User: The target is the CRISPR system Cms protein Csm2 from Bacteroidota. Its largely helical site mixes lysines, arginines and acidic residues with small nonpolar and aromatic side chains. How can a minibinder cover the nonpolar surface while accommodating so much charge?

Target sequence: MPTKIHPSILTNGITDVEPFREWGQHLATARDEKGRDAKLTTAQIRKFFGEVKKIQADFENKKGEIILLTPKLAYAVGRDKGKIGLKSLYDLLTPLIAEINKDKARFRVFVQVFEAIVAYHKEFVKE

Starting binder: MELSKEEIQKEKDRFNELIENNADKFTSSELKEFEAKELEFVEDFIIGSDKLEKSQKEFFEAIDKIEEIINQ

In silico complex, binder last:
Amino acid sequence: MPTKIHPSILTNGITDVEPFREWGQHLATARDEKGRDAKLTTAQIRKFFGEVKKIQADFENKKGEIILLTPKLAYAVGRDKGKIGLKSLYDLLTPLIAEINKDKARFRVFVQVFEAIVAYHKEFVKE
Amino acid sequence: MELSKEEIQKEKDRFNELIENNADKFTSSELKEFEAKELEFVEDFIIGSDKLEKSQKEFFEAIDKIEEIINQ
């Protein structure tokens, strides 16, 4: 498991991208306890990133929806039967989501973090 | 033309500010299309893809189209 990304990044900003690369690789290559494929798919990561971009595009009217990303992720994890890839995305993002507090500057950093992880996931995923 | 990491971030900030400040002028379909161009550019830059020249061009064309819509 990659090093947890601490929510203080939302106020301190991004200083090192290597943790995002490690998370992207983990999400793209995750396997279960029996060595079976349990990766986060391109379709899955882009679905949730798309929800974030919808909020970004109309932030003042949609900032209240940020906290609702967490139950949406939880529901999707349950439907995926808790596969490690999507569960890892949930574990990565929910501490950050909880600290955005409708703050525009914190949300901007959150989008930058998630976008970098999406890009690194694409680098490593094989579909 | 090769852009630095800082130049790319500046253009992404501009892209997102144009959309946010003019949210009522875009359909959901238009926003998805523009956002896909931004993401493809960012992905290609981070990966070092040989498709970067094309995705960069398409990203700047998307900005031009956004500005056309805003200025109608």

Expert: The 72-residue binder uses two helices. On the first, K12, D13 and E20 form salt bridges with target E115, R108 and K104, respectively. On the second, E38 and E43 pair with basic target residues, while L39, V42, I46 and I47 supply nonpolar packing. Every structure here is modelled, and every verdict on binding is a prediction drawn from those models rather than a measurement. Each round is compared with the incumbent, the best design so far.

User: What does N16Y do in the first round?

Expert: N16Y is predicted to bind far worse. On the binder's first helix, N16 hydrogen-bonds to target K53 and rests against Q56. The variant has no reliable modelled placement, so poor accommodation of the larger ring is only an inference.

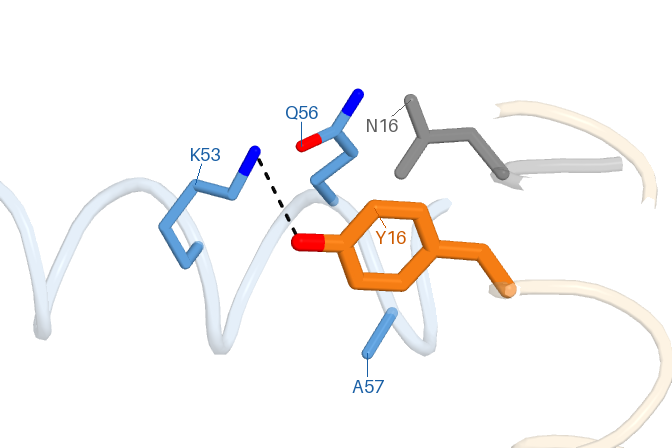
N16Y, with the old side chain in gray, the new one in orange, and target K53, Q56 and A57 in blue. Each close-up shows one of several predicted models, with close polar atoms joined by dashes; the discussion ignores those that don't recur across predictions.

User: What about I19V/E20A?

Expert: The pair comes out far behind in the prediction. Valine keeps isoleucine's contact with target A57, but alanine gives up the K104 salt bridge and only grazes target Q56 and A57. The lost charge pair is a plausible cause, though this round cannot separate the mutations.

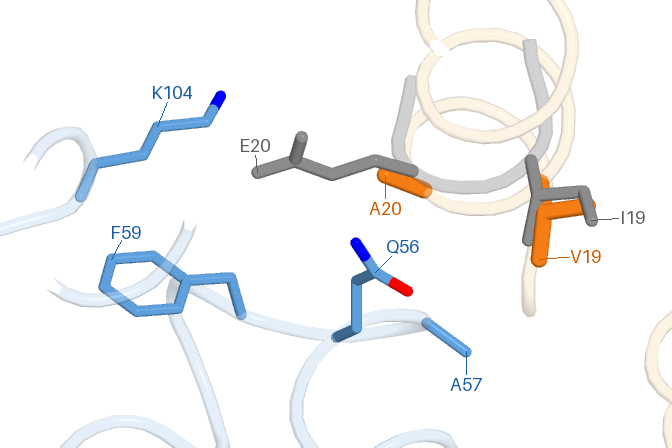
I19V/E20A beside target Q56, A57, F59 and K104.

User: And Q9L/I19W?

Expert: This is computed to be strongly unfavorable. W19 keeps target A57, adds Q56 and hydrogen-bonds to the K53 backbone, while L9 loses glutamine's faint contacts. Binder D13 loses its bridge to target R108, and N16 loses both partners. The tryptophan may gain its contacts by displacing the helix, although Q9L could contribute.

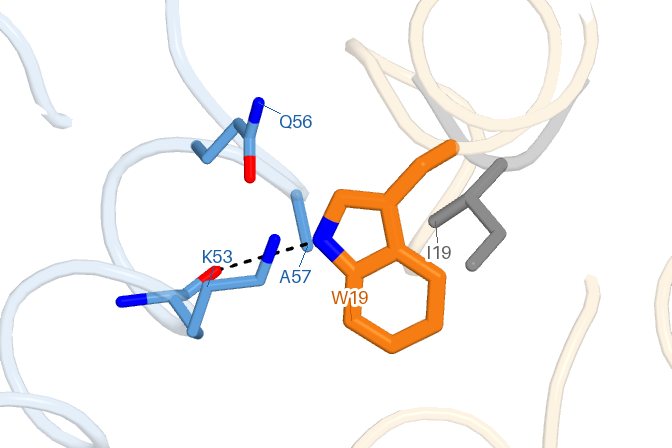
I19W near target K53, Q56 and A57.

User: On the second helix, how does E35F/I46R fare?

Expert: It is expected to reduce affinity greatly. In the incumbent, E35 lies against target K53, and I46 against A119 and Y120. The variant cannot be placed with confidence. Burying arginine on that largely nonpolar patch could be costly, but neither mutation is isolated.

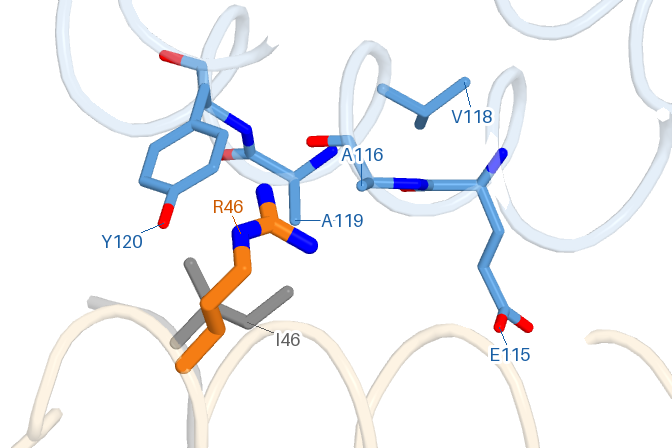
I46R overlaid on the earlier pose, with target A116, A119 and Y120.

User: What happens with I47F?

Expert: I47F is predicted to be severely damaging. Binder I47 sits against target K122 and E123, and no dependable complex emerges with phenylalanine. Both side chains are hydrophobic, which suggests that size or shape matters here.

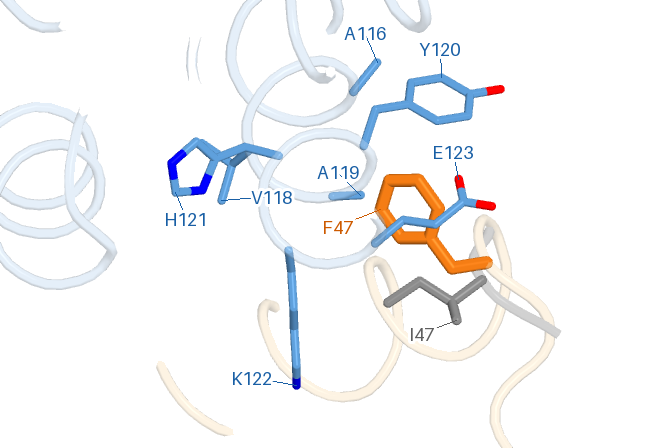
I47F superimposed on the earlier pose, near target A119, Y120, K122 and E123.

User: How about E20M?

Expert: E20M is predicted to bind much worse. Methionine still touches target K104 but cannot form a salt bridge. Binder A23 also leaves target D58, and new contacts from binder Q9 and I47 do not compensate. Reaching the lysine without a negative charge seems insufficient.

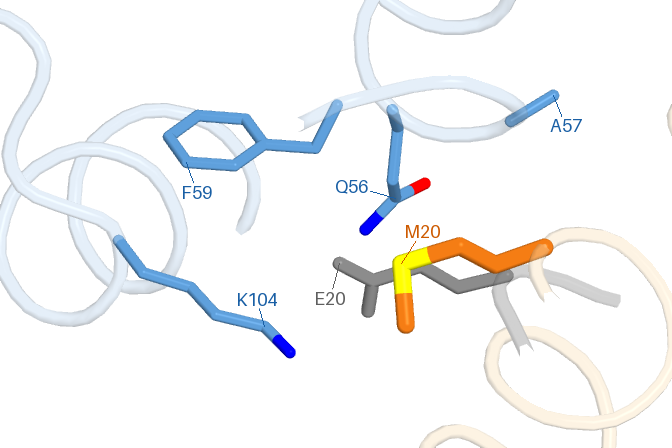
E20M with target Q56, A57, F59 and K104.

User: What does I8M do?

Expert: I8M is expected to enhance affinity, and it joins the incumbent. Neither side chain at this first-helix position makes lasting contact with the target. Elsewhere, binder Q9 gains a hydrogen bond to target Q112, E20 meets target A57, and I47 meets target A119, while A23 loses target D58. The contacts do not explain how methionine brings this about.

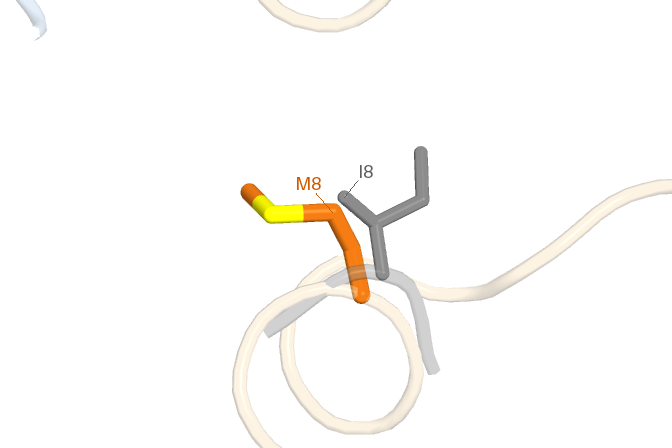
I8M, with no target residue near enough to be drawn.

User: With M8 in place, what about I19F/E38F?

Expert: The combination is computed to be highly unfavorable. It replaces the isoleucine touching target A57 and removes the binder's salt bridge to target K53. Without a trustworthy model of the new interface, neither ring can be singled out.

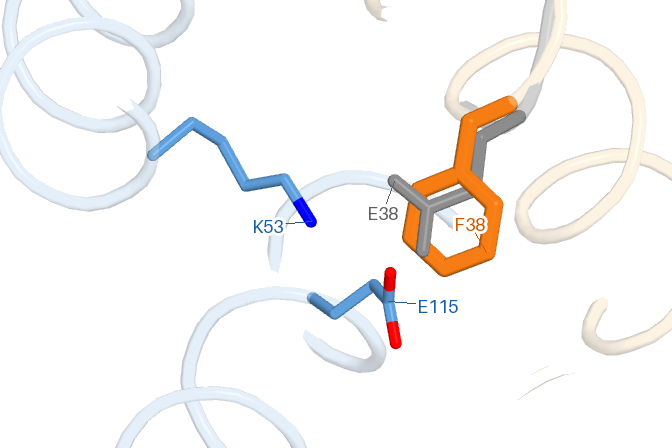
E38F laid onto the earlier pose, beside target K53 and E115.

User: And E43F?

Expert: E43F falls far behind in the prediction. Binder E43 bridges to target R46 and K122 while lying against A119. Phenylalanine yields no convincing bound arrangement, plausibly because it cannot pair with those positive charges.

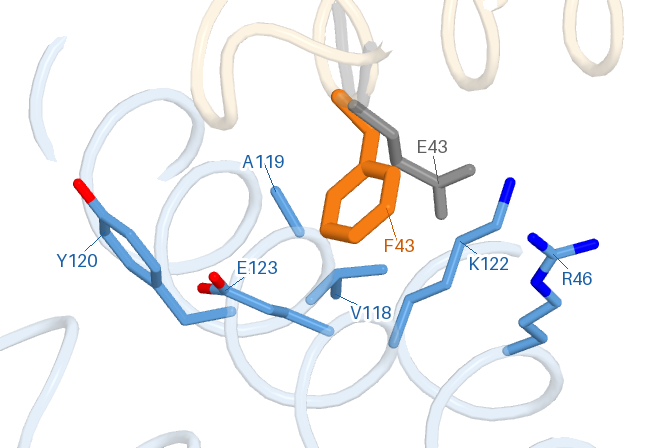
E43F overlaid on the earlier pose, among target R46, V118, A119 and K122.

User: How does E35Q compare?

Expert: E35Q is predicted to be advantageous and is carried forward with I8M. Glutamine stays against target K53 and adds a hydrogen bond to its backbone. An amide can donate to a backbone carbonyl, which a carboxylate cannot, and that may explain the gain. Binder A23 also regains target D58, while E20 leaves target A57.

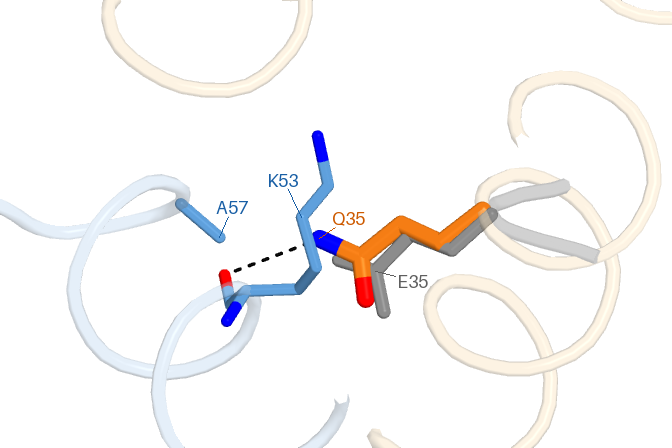
E35Q next to target K53 and A57.

User: What comes of A23I/E38Y?

Expert: The pair comes out ahead in the prediction, and both mutations enter the incumbent. I23 covers target A57 as well as D58. E38 has a salt bridge to target K53 but sits near the like-charged E115; tyrosine instead leans on that lysine and hydrogen-bonds to that glutamate. Binder E20, L39 and E43 gain packing, although Q35 loses its backbone hydrogen bond. Better coverage and relieved repulsion may both help, but their shares are unknown.

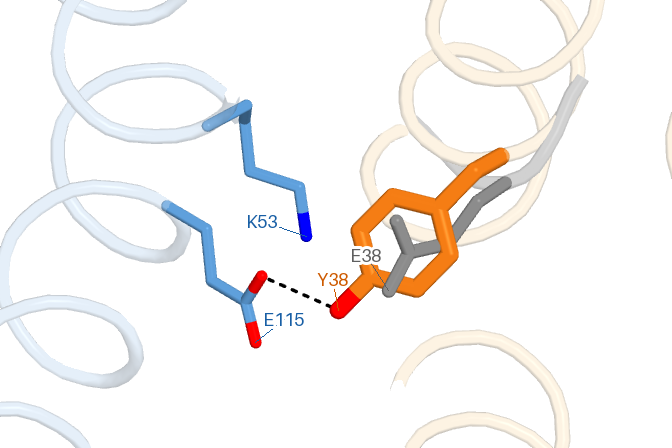
E38Y with target K53 and E115.

User: What is the effect of E20D?

Expert: E20D is expected to reduce affinity sharply. Binder E20 touches target A57 and bridges to K104, whereas the aspartate variant has no reliable placement. Since aspartate keeps the charge but is shorter, this and E20M suggest that the position needs both charge and reach.

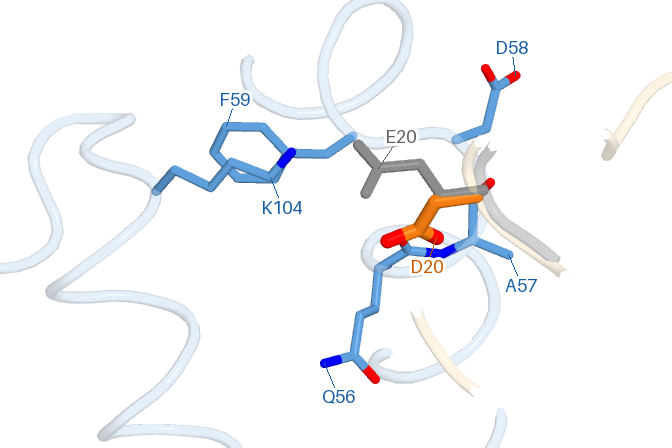
E20D superimposed on the earlier pose, near target A57, D58 and K104.

User: And the same exchange at E43D?

Expert: E43D is predicted to be very damaging. The incumbent's glutamate links target R46 and K122 and lies against V118 and A119. Aspartate may be too short to do this, though its complex is too uncertain to show it.

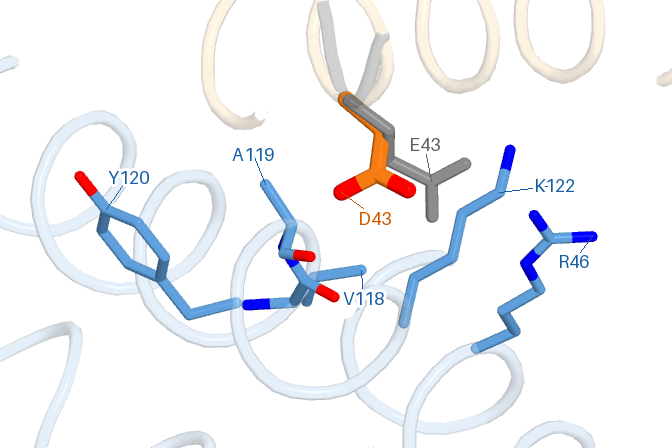
E43D laid onto the earlier pose, with target R46, V118, A119 and K122.

User: What does N16D give?

Expert: N16D is predicted to be tolerated, with essentially no change, so the incumbent keeps N16. The hydrogen bond to target K53 becomes a salt bridge, but contact with target Q56 disappears. The gain and loss may roughly cancel.

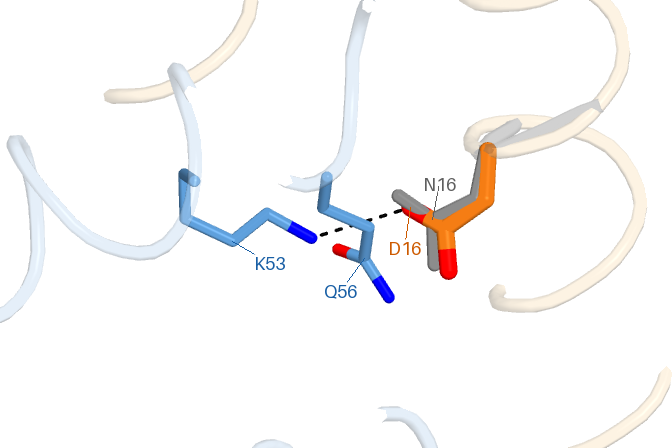
N16D beside target K53 and Q56.

User: And N16E?

Expert: With N16E, the design is predicted to bind far worse. Glutamate touches target Q56 but makes no bond to K53, and binder Q9, E20 and I46 lose contacts with target Q112, A57 and A116, respectively. Together with the tyrosine and aspartate results, this suggests that position 16 suits a short polar side chain.

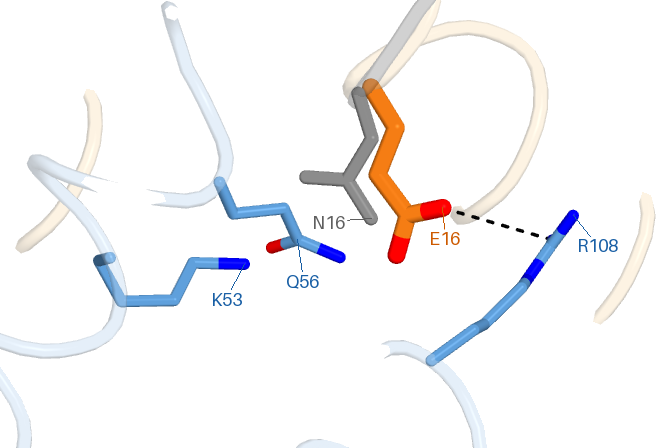
N16E near target K53, Q56 and R108.

User: How does Q9Y/I47M do?

Expert: It is computed to be strongly unfavorable. In the incumbent, Q9 hydrogen-bonds to target Q112, and I47 nestles against target A119, Y120 and E123. No credible complex is available for the variant, and either mutation could be responsible.

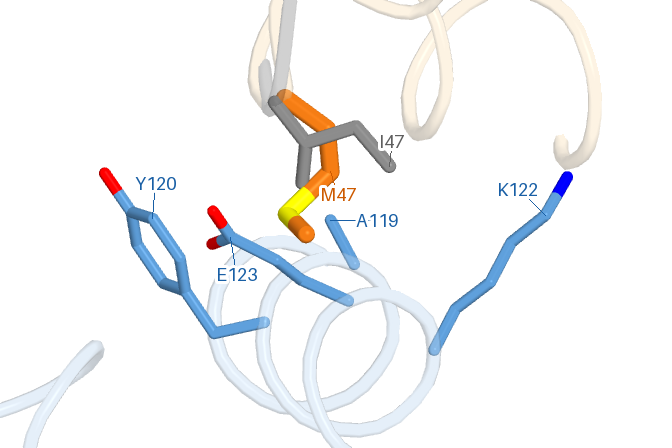
I47M overlaid on the earlier pose, with target A119, Y120, K122 and E123.

User: What about I23A/Q35F?

Expert: This pair lands far behind in the prediction. It trims the side chain covering target A57 and D58 and replaces the glutamine on target K53 with a ring, leaving the binding geometry uncertain. Earlier incumbents accommodate A23, which casts suspicion on F35, but that substitution is not tested alone.

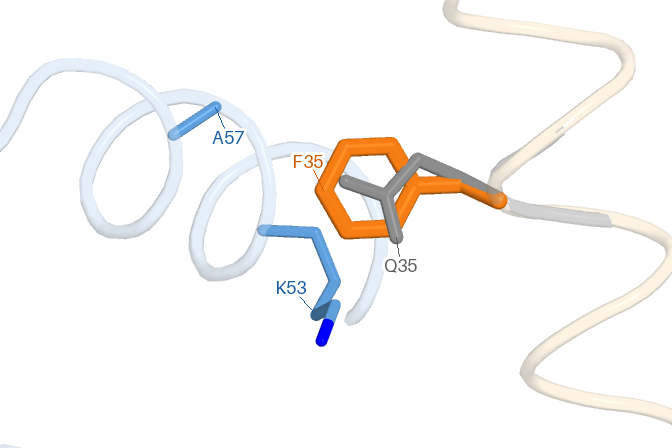
Q35F superimposed on the earlier pose, beside target K53 and A57.

User: What happens with I46Y?

Expert: I46Y is expected to reduce affinity greatly. Tyrosine keeps contact with target A116 and A119 but loses Y120. Binder I47 also leaves that target ring, and Q9 loses its hydrogen bond to target Q112. The compact isoleucine probably fits this patch more closely.

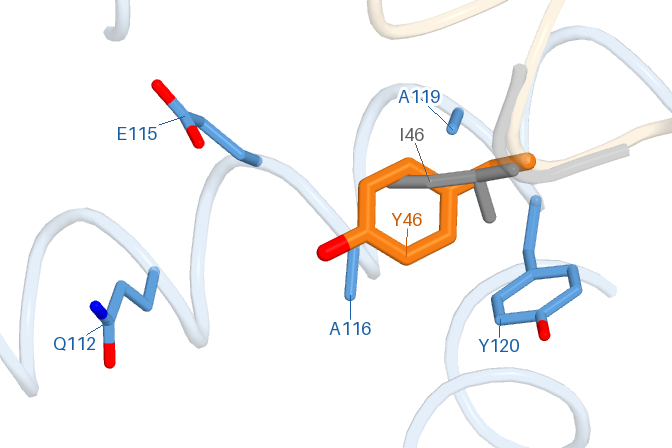
I46Y among target Q112, E115, A116, A119 and Y120.

User: Which design is best overall?

Expert: The incumbent carrying I8M/A23I/E35Q/E38Y is predicted to bind far better than the start, and its interface is modelled with confidence.

Final sequence: MELSKEEMQKEKDRFNELIENNIDKFTSSELKEFQAKYLEFVEDFIIGSDKLEKSQKEFFEAIDKIEEIINQ

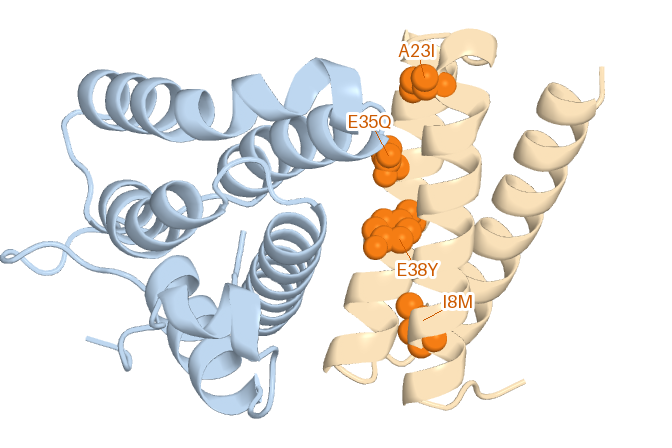
The whole final complex, with the target in pale blue, the binder in pale orange, and side chains changed from the start as orange spheres.

User: So what does this target want from a binder?

Expert: The predictions favor glutamate at binder positions 20 and 43, the first reaching target K104 and the second target R46 and K122. Binder K12, D13 and D44 add salt bridges to target E115, R108 and K122, though no round tests them.

For packing, they favor isoleucine at binder positions 46 and 47, against target A119 and Y120, alongside the untested binder residues L39 and V42. Binder I19 and I23 cover target A57, with evidence only from paired mutations.

Around target K53, they favor a short polar residue at binder position 16, glutamine at 35 and, as introduced together with I23, tyrosine at 38, which also hydrogen-bonds to target E115. Methionine at binder position 8 is favored for reasons the contacts leave open.

They argue against shortening the key glutamates or making them hydrophobic, lengthening residue 16, and placing tyrosine at 46 or phenylalanine at 47.